A tryptophan flanked by a phenylalanine and a tyrosine marks one surface loop of this target, a bacterial cupin domain protein. The binder is a nanobody, numbered sequentially along its chain, as is the target. All structures here are generated by a model, and all effects on binding are predicted from them rather than measured.

Target sequence: MHECQDGNWLDVQGLGERLPKELFETICKGSKGFRLERIVSEGQASPEGFWYEQEQAEWVMIVQGEAGLLFADADQERVMRAGDYVYIEPCRRHRVTWTSPTEKTIWLAIFFDT

Starting nanobody: QVQLQESGGGLVQAGGSLRLSCAASGHTFSINSMGWFRQAPGKEREFVGAIRLSSGFTSYADSVKDRFTISRDNAKNTVYLEMNNLKPEDTAVYYCAATKSERFTVGYDDYLDYWGQGTQVTVSS

Modelled complex:
């Protein structure tokens, strides 16, 4: 089914004072490979030895908070803060090394075919 | 409600091969990805690999990347784990898992919606 929602990207009212697991919400999904996702983190990170590897391109921004992003082909993580964005090429392995444990980090991710 | 049933586990000699199956039943149209995890005695459950059902795209843990292959048979609602060049350290209970999530997420096992009961794989030297 189609899913496109209006709302407030910063709204965390229903999530409580502590977020035990990351929240992933599809905010909008098109029929031709486009997907817009909202992610809320609070201290969660990719497990050691695990990498994401996705066939679609990803453009991702931190709207609020901070996190570490590490590409498998890079020597150092990128520290991302509010307003920072990164393009992740298709199939490029990456992992989230940390997210702030003291505030909610809110991500905006766009997935699309190239 | 989705049920997952693993099969194909057993005893195999080091260097050998084994193929596990995971059959999904119930509301399978809601599942976007399936994956494999394993847990050795005294260790935490760890990610092995996953497949996006719509496209067949796969991703693997580094420890198994060149030896294990995940495939799917959509007509049977089944995914497979082909394990080659098996080592004693591959000995574990192997679990099939599935998620409704649109993101191909394989981080924490707490984000997976459905789990199988597990099948034992034992690799002898």
């Amino acid at each position: 089914m189609h899913e496109c929602q209006d709302g407030n990207w910063l709204d965390v009212q229903g999530l409580g004072e502590r977020l035990p697991k990351e929240l992933f919400e599809t905010i909008c999904k098109g029929s031709k490979g486009f997907r817009l996702e909202r992610i809320v983190s609070e201290g969660q990170a990719s497990p050691e030895g695990f990498w994401y590897e996705q066939e679609q391109a990803e453009w991702v921004m931190i709207v609020q908070g901070e996190a570490g992003l590490l590409f498998a082909d890079a020597d150092q993580e990128r520290v991302m803060r509010a307003g920072d964005y990164v393009y992740i090429e298709p199939c490029r392995r990456h992992r989230v090394t940390w997210t702030s444990p003291t505030e909610k980090t809110i991500w905006l991710a766009i997935f699309f075919d190239t | 409600q989705v049920q997952l049933q693993e099969s194909g586990g057993g005893l195999v000699q080091a260097g050998g091969s084994l193929r596990l199956s995971c059959a999904a039943s119930g509301h399978t149209f809601s599942i976007n990805s399936m994956g494999w995890f394993r847990q050795a005695p005294g260790k935490e459950r760890e990610f092995v690999g996953a497949i996006r059902l719509s496209s067949g795209f796969t991703s693997y843990a580094d420890s198994v990347k060149d030896r294990f292959t995940i495939s799917r048979d959509n007509a049977k609602n089944t995914v497979y784990l082909e394990m080659n060049n098996l080592k004693p350290e591959d000995t574990a209970v192997y679990y099939c898992a599935a998620t409704k999530s649109e993101r191909f997420t394989v981080g924490y096992d707490d984000y997976l919606d459905y789990w199988g009961q597990g099948t034992q794989v034992t690799v002898s030297s």

The target's aromatic run, Phe50, Trp51 and Tyr52, leads into Glu53, Gln54 and Glu55. Neighboring strands present Phe24, Lys29, Arg35 and Glu37. The nanobody covers this surface with its CDR2 and CDR3 loops and some framework residues. Each trial edits the parent sequence, meaning the best design so far, which is replaced only when a variant outperforms it.

## Trial 1: The middle of CDR3

What does T105P/V106L do to the starting nanobody? Predicted affinity increases, and both edits are carried forward. The binder's Thr105 lay against target Tyr52, whereas proline reaches both Tyr52 and Phe50. Binder Leu106 gives up the contact valine had with target Phe50. Proline's ring suits aromatic faces and may also steady the loop, though the edits were not tested apart.

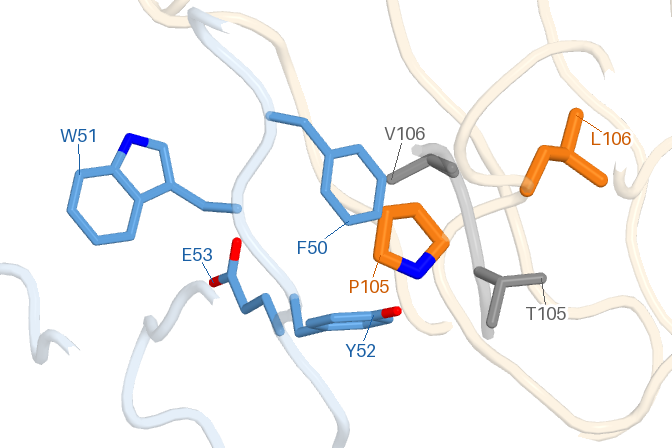
T105P/V106L near target Phe50 and Tyr52, with the old binder overlaid on the new pose, old side chains gray, new ones orange and target residues blue. The close-ups each come from a single predicted structure, whose polar contacts are dashed; the text goes by what most predictions agree on, which may be fewer bonds.

## Trial 2: Moving arginines around

How does the nanobody fare with R52N/F57R/F104I/Y108R, spread over CDR2 and CDR3? It is far less likely to bind, by the model, which finds no reliable way to dock it. The binder's Arg52 formed a salt bridge with target Glu55, and its Phe57 rested on target Glu53, Gln54, Glu55 and Cys91. Asparagine cannot supply that charge, nor arginine that flat ring, but the CDR3 edits may share the blame.

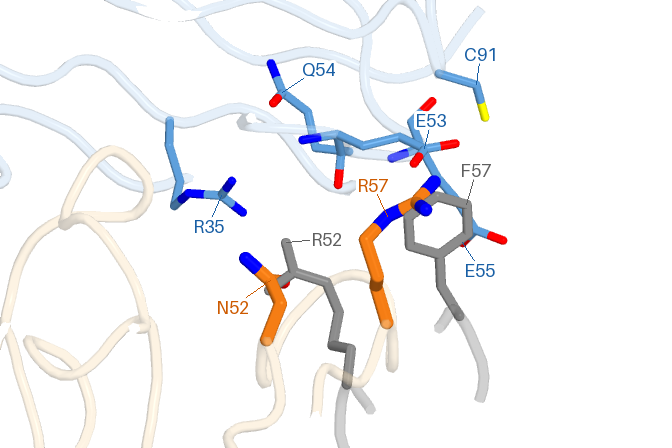
F57R and R52N beside target Glu53, Gln54, Glu55 and Cys91.

## Trial 3: Bulkier side chains

Is there room for S59T/R103W/P105I/G107I? The modelled interface deteriorates sharply, leaving no trustworthy pose. In the parent sequence, Arg103 lies against target Phe24 and Phe111 while pairing with target Glu37. Tryptophan offers a broad surface but no positive charge. Isoleucines at binder positions 105 and 107 might also crowd the target's aromatic loop.

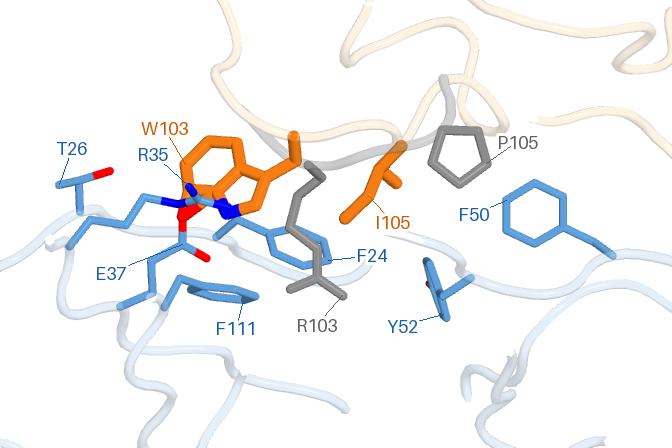
R103W and P105I among target Phe24, Glu37, Phe50, Tyr52 and Phe111.

## Trial 4: Edits in all three loops

What follows from N32D/S55N/G107F/D109E? The combination is predicted to boost binding and becomes the parent sequence. The edited sites explain little: binder positions 32 and 109 stay off the target, Asn55 hydrogen-bonds to target Glu55 as serine did, and Phe107 only grazes target Phe50.

The new contacts arise nearby. Binder Leu106 meets target Phe24, Tyr108 meets target Phe50, and the backbone of Asp110 hydrogen-bonds to target Lys21. CDR3 may have settled into a better fit.

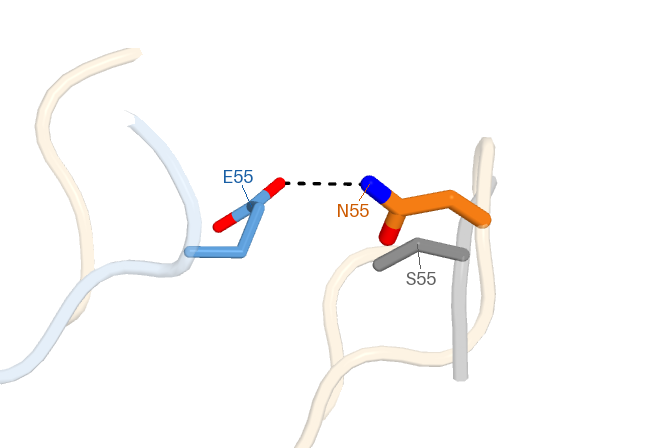
S55N next to target Glu55.

## Trial 5: A charge and a hydroxyl

Can the binder take R52Q/Y108F, one edit each in CDR2 and CDR3? Predicted affinity decreases steeply, and the complex can no longer be placed with confidence. Glutamine cannot reproduce the salt bridge from binder Arg52 to target Glu55. Phenylalanine lacks the hydroxyl of binder Tyr108, which was hydrogen-bonding to target Ser46 and Tyr52. Either loss could matter.

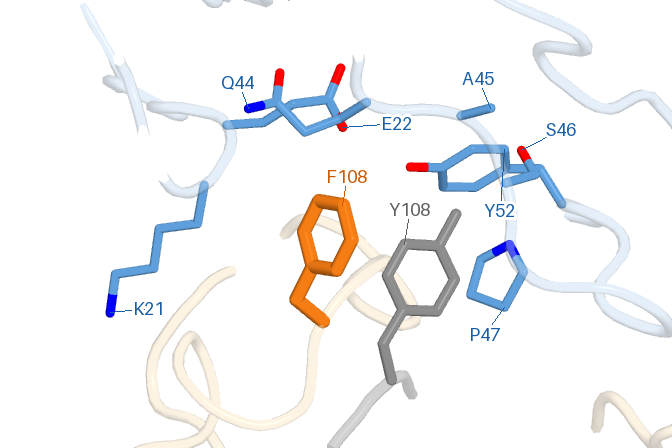
Y108F near target Ser46, Pro47 and Tyr52.

## Trial 6: Close relatives in CDR3

And what of the chemically modest E102D/F104Y? It is predicted to be very damaging, with no dependable pose. Binder Glu102 paired with target Lys29 and Arg35, and binder Phe104 leaned on target Gln54. Aspartate keeps the charge on a shorter arm, while tyrosine adds a hydroxyl that needs space and a partner. This trial alone cannot tell the two effects apart.

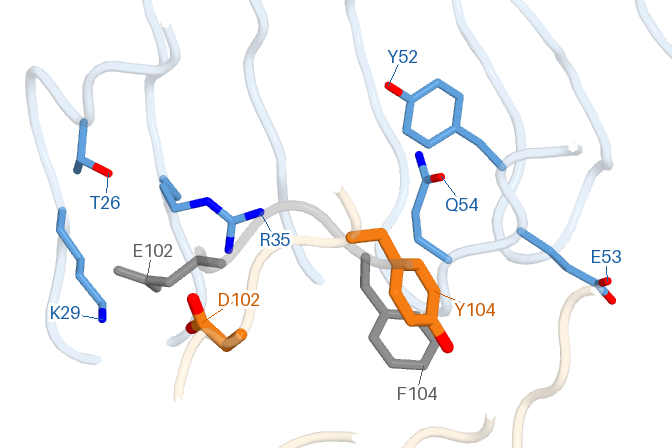
E102D/F104Y with target Lys29, Arg35 and Gln54.

## Trial 7: Exchanging rings and charges

Where does R52K/F57L/R103W/Y108R leave the design? By the model, it is much less likely to bind, and its position on the target is unresolved. Lysine preserves the charge at binder position 52, but Trp103 cannot form arginine's salt bridges to target Glu37 and Glu58. The binder also loses the rings of Phe57 and Tyr108, so several supports probably go together.

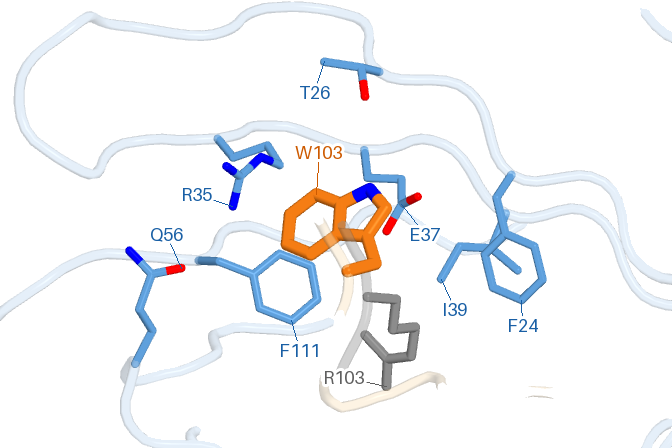
R103W near target Phe24, Glu37 and Phe111.

## Trial 8: One larger ring, three smaller residues

What is the effect of F57W/R103N/F104N/Y108G? Predicted binding diminishes greatly, and no convincing complex emerges. Binder Arg103, Phe104 and Tyr108 had covered target Phe24, Gln54 and Pro47, respectively, among other residues. Asparagines and a glycine would leave much of that surface bare, which could mask any effect of tryptophan in CDR2.

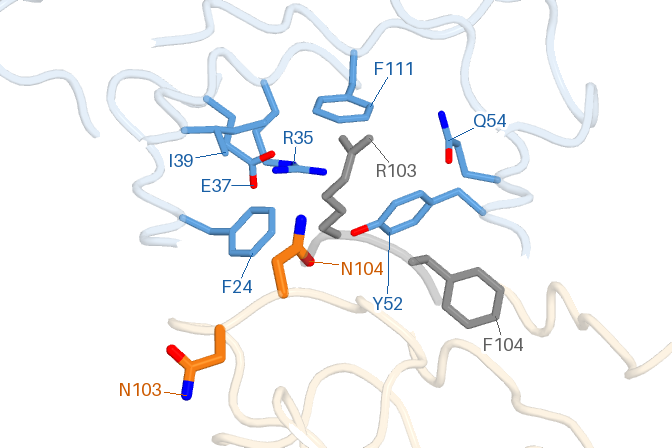
R103N/F104N overlaid on the parent's pose, near target Phe24, Glu37 and Gln54.

## Trial 9: Two aromatic positions

How does F57Y/Y111R, in CDR2 and late CDR3, compare with the parent sequence? The modelled interface is far poorer and has no settled pose. Binder Tyr111 rested on target Lys21, Glu22 and Phe24 and hydrogen-bonded to the Glu22 backbone. Arginine may fit that patch badly and be repelled by the lysine. The added hydroxyl at binder position 57 could also interfere.

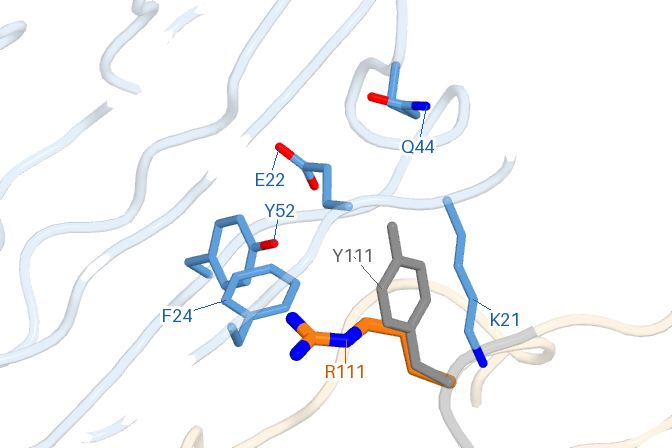
Y111R overlaid on the parent's pose, beside target Lys21, Glu22 and Phe24.

## Trial 10: Trimming CDR2

What happens when F57L/S59G changes CDR2 alone? Predicted affinity falls a long way, and docking becomes uncertain. Leucine is hydrophobic but probably cannot match the spread of binder Phe57 across target Glu53 to Glu55 and Cys91. Glycine also removes the side chain of binder Ser59, which hydrogen-bonded to target Glu53.

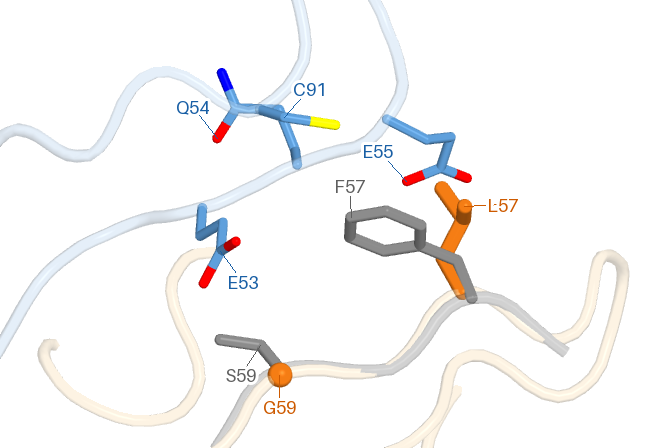
F57L/S59G overlaid on the parent's pose, against target Glu53, Gln54, Glu55 and Cys91.

## Trial 11: Lysine for arginine

With its charges unchanged, how does R52K/R103K/L106Y/Y108F perform? It is predicted to diminish binding severely, and yields no credible pose. Lysine lacks the flat, multi-donor tip that binder Arg52 and Arg103 can present to the target's glutamates, so charge alone may be insufficient. However, Tyr106 also adds bulk where leucine met target Phe24 and Tyr52, and binder position 108 loses its hydroxyl.

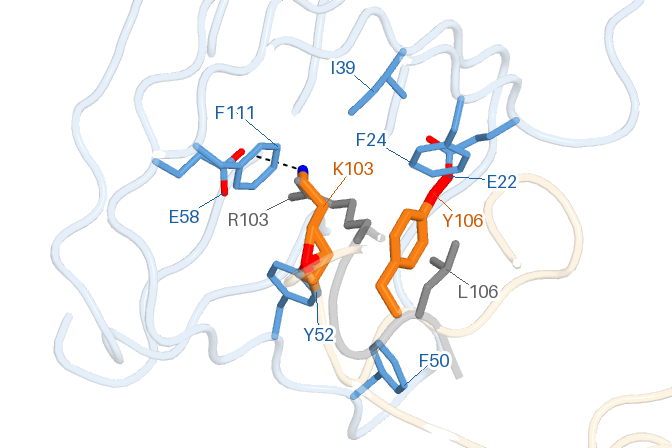
R103K and L106Y near target Phe24, Tyr52, Glu58 and Phe111.

## Trial 12: Shorter side chains

What comes of F29S/N55S/E102D/L106V, which returns two positions to their starting residues? The set is predicted to be advantageous and becomes the parent sequence. Binder Asp102 keeps the salt bridges to target Lys29 and Arg35, and Ser55 keeps the hydrogen bond to target Glu55. Binder Ser29 and Val106 make no lasting contact.

In the framework, Asp62 gains hydrogen bonds to target Trp51 and the Gly49 backbone, while in CDR2 Ser59 lets go of target Glu53. No single edit can be credited. Still, aspartate is workable at position 102, which casts suspicion on F104Y in trial 6.

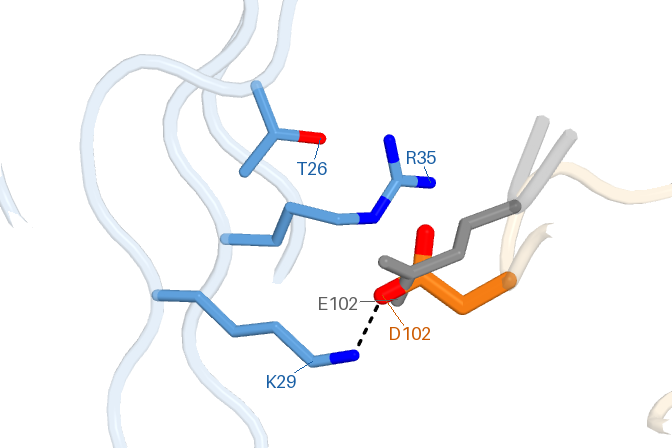
E102D facing target Lys29 and Arg35.

## Trial 13: Arginine, proline and two tyrosines

How does the model judge R52N/P105L/Y108G/Y111Q? The variant is far less likely to bind, and cannot be docked reliably. In the parent sequence, Tyr108 now lies on target Lys21, Glu22 and Phe24, with binder Tyr111 also touching Phe24. Both rings disappear, along with the proline against the target's aromatic loop and the charge opposite target Glu55. The damage could well be cumulative.

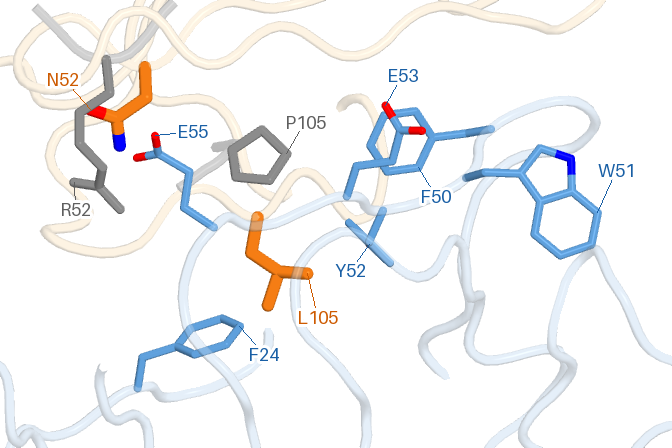
P105L and R52N near target Phe50, Tyr52 and Glu55.

## Trial 14: Redistributing bulk

What does S55Y/F57L/R103K/Y111G bring to CDR2 and CDR3? Predicted affinity decreases drastically, with no stable placement on the target. A tyrosine may be too large where binder Ser55 hydrogen-bonded to target Glu55, and Gly111 has no side chain to lay on target Phe24. F57L and R103K each appeared in earlier losing variants, though always with other edits.

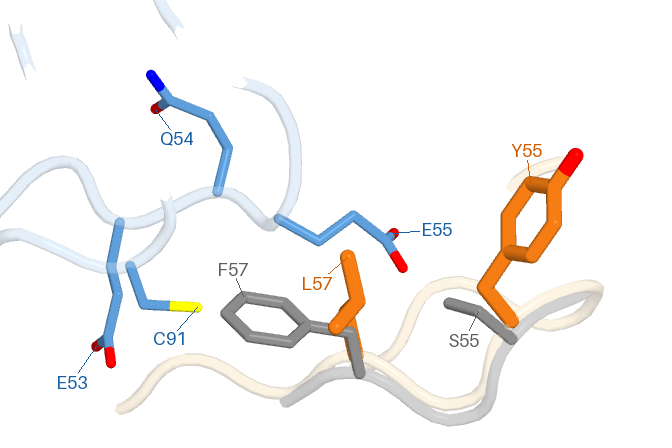
F57L and S55Y overlaid on the parent's pose, by target Glu53, Gln54, Glu55 and Cys91.

## Trial 15: The far end of CDR3

Do the small changes in D110N/Y111F make a difference? The modelled interface deteriorates, although less than in the other losses so far. Binder Asp110 had a salt bridge to target Lys21, which neutral asparagine merely brushes. Binder Phe111 stays on target Phe24 but loses tyrosine's hydrogen bond to the target's Glu22 backbone. With the ring contact preserved, these polar links are the likely cost.

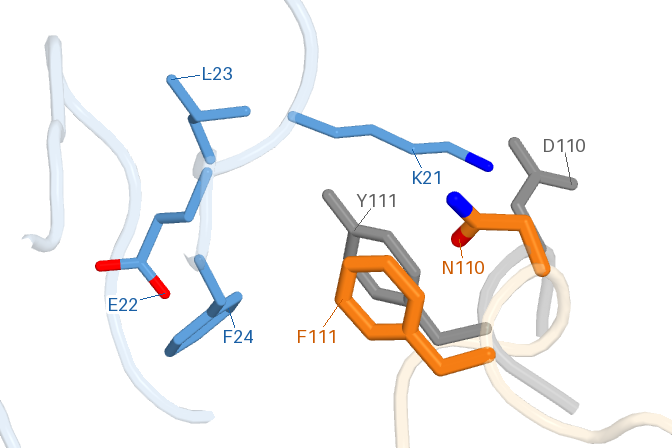
Y111F and D110N along target Lys21, Glu22 and Phe24.

## Trial 16: Polar residues for phenylalanines

How is S59R/R103Y/F104D/F107N received? It is predicted to be highly damaging, and the pose is left in doubt. Binder Phe107 by now nestles against target Pro47, Phe50 and Tyr52, a ring-rich patch that should suit asparagine poorly. Tyr103 cannot keep the salt bridge to target Glu37, and Asp104 may put a negative charge close to target Glu53.

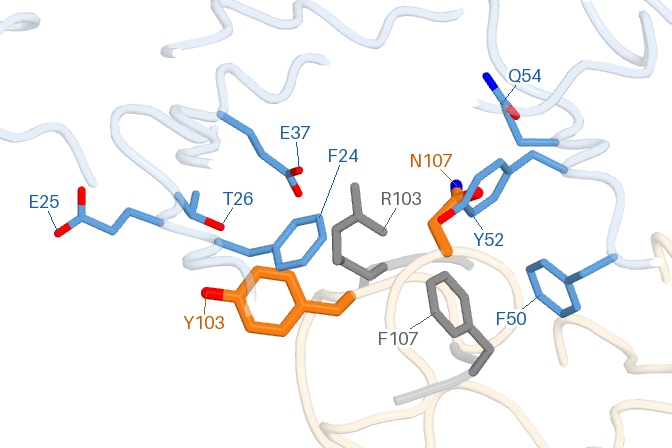
R103Y and F107N near target Phe24, Glu37, Phe50 and Tyr52.

## Trial 17: Adjacent tyrosines

What if CDR3 receives just R103Y/F104Y? Predicted binding is greatly diminished. Binder Tyr103 lies against target Arg35, giving up arginine's contact with Phe24 and its salt bridge to Glu37. Binder Tyr104 takes over at target Phe24, while Pro105 loses touch with target Phe50. The loop appears to shift, and the new ring contacts seem a poor exchange for the charge pair.

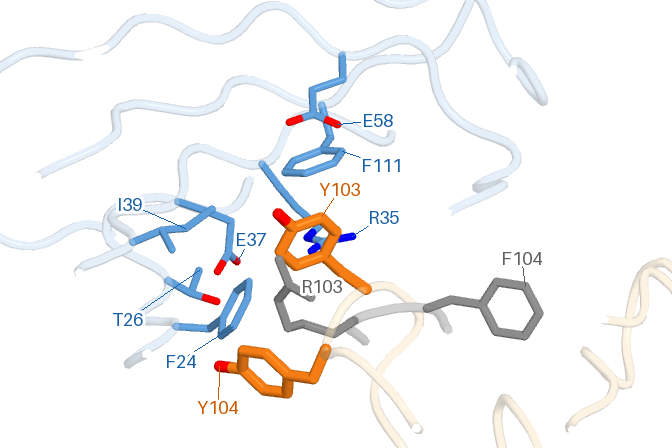
R103Y/F104Y among target Phe24, Arg35 and Glu37.

## Trial 18: Threonine and glutamine

Within CDR3, what does P105T/Y111Q change? The nanobody becomes much less likely to bind, by the model. Binder Thr105 sits on target Gln54, away from proline's partners Phe50 and Tyr52. Binder Gln111 still touches target Phe24 but loses the hydrogen bond to the Glu22 backbone. Framework Asp62 also parts from target Gly49, suggesting that the disturbance spreads beyond the loop.

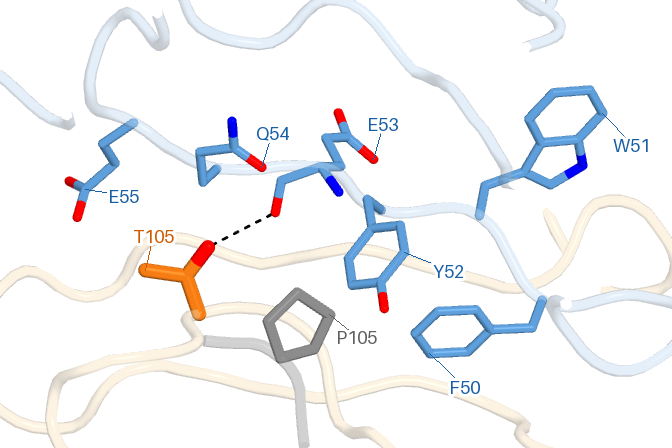
P105T beside target Phe50, Tyr52 and Gln54.

## Trial 19: A pair of phenylalanines

How does P105F/Y108F suit this aromatic site? Predicted affinity decreases substantially. Binder Phe105 touches target Tyr52 and Phe111 but no longer Phe50. Binder Phe108 leaves target Lys21, Glu22 and Phe24, losing its hydrogen bond to Glu22, and moves onto target Pro47, Phe50 and Tyr52. Binder Phe107 loses target Pro47, so the rings may be competing for one patch.

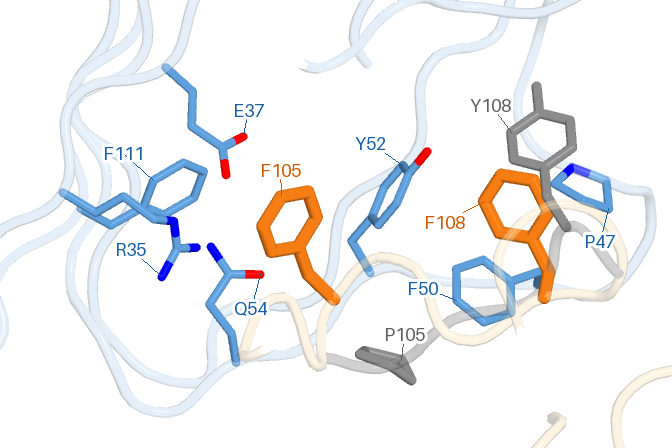
Y108F and P105F near target Pro47, Phe50, Tyr52 and Phe111, with the old binder overlaid on the new pose.

## The resulting design

The best design is the one from trial 12. It differs from the start by F29S/N32D/E102D/T105P/G107F/D109E and is far more likely to bind, by the model, although its predicted interface is only moderately confident.

Final nanobody: QVQLQESGGGLVQAGGSLRLSCAASGHTSSIDSMGWFRQAPGKEREFVGAIRLSSGFTSYADSVKDRFTISRDNAKNTVYLEMNNLKPEDTAVYYCAATKSDRFPVFYEDYLDYWGQGTQVTVSS

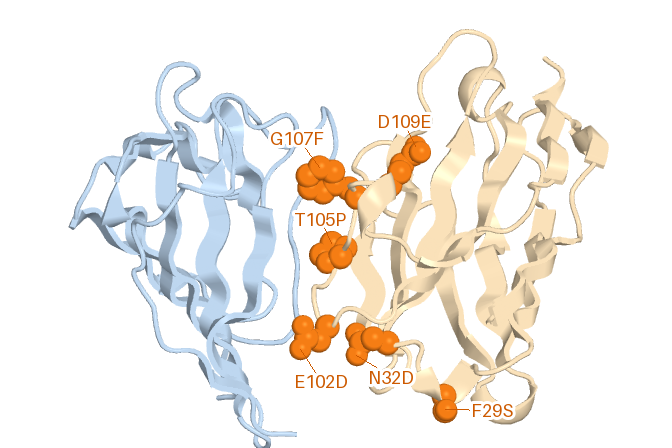
The whole final complex, with the target pale blue, the binder pale orange and side chains that differ from the start as orange spheres.

## What this target wants

The predictions favor a binder that covers the target's rings and matches the charges around them. Because edits always came in groups, each preference is an inference.

In CDR3, they favor a compact proline at 105 and a phenylalanine at 107 against target Phe50 and Tyr52. Tyrosines at 108 and 111 combine packing on target Phe24 with hydrogen bonds to Glu22. Binder Arg103 pairs with target Glu37, either acid at 102 with target Lys29 and Arg35, and Asp110 with target Lys21.

In CDR2, the favored arrangement is Arg52 and a small polar residue at 55, both facing target Glu55, with Phe57 spread over target Glu53 to Glu55 and Cys91. Framework Asp62 engages target Trp51 and Arg93, but was never varied.

The predictions argue against replacing Arg52 or Arg103, even with lysine, removing the hydroxyls of Tyr108 or Tyr111, or enlarging Pro105. Every variant that changed Phe57 or Phe104 also fared badly, although Phe104 makes little contact in the final model. The binder has more latitude at positions 29, 32, 106 and 109, which have no steady hold on the target in that design.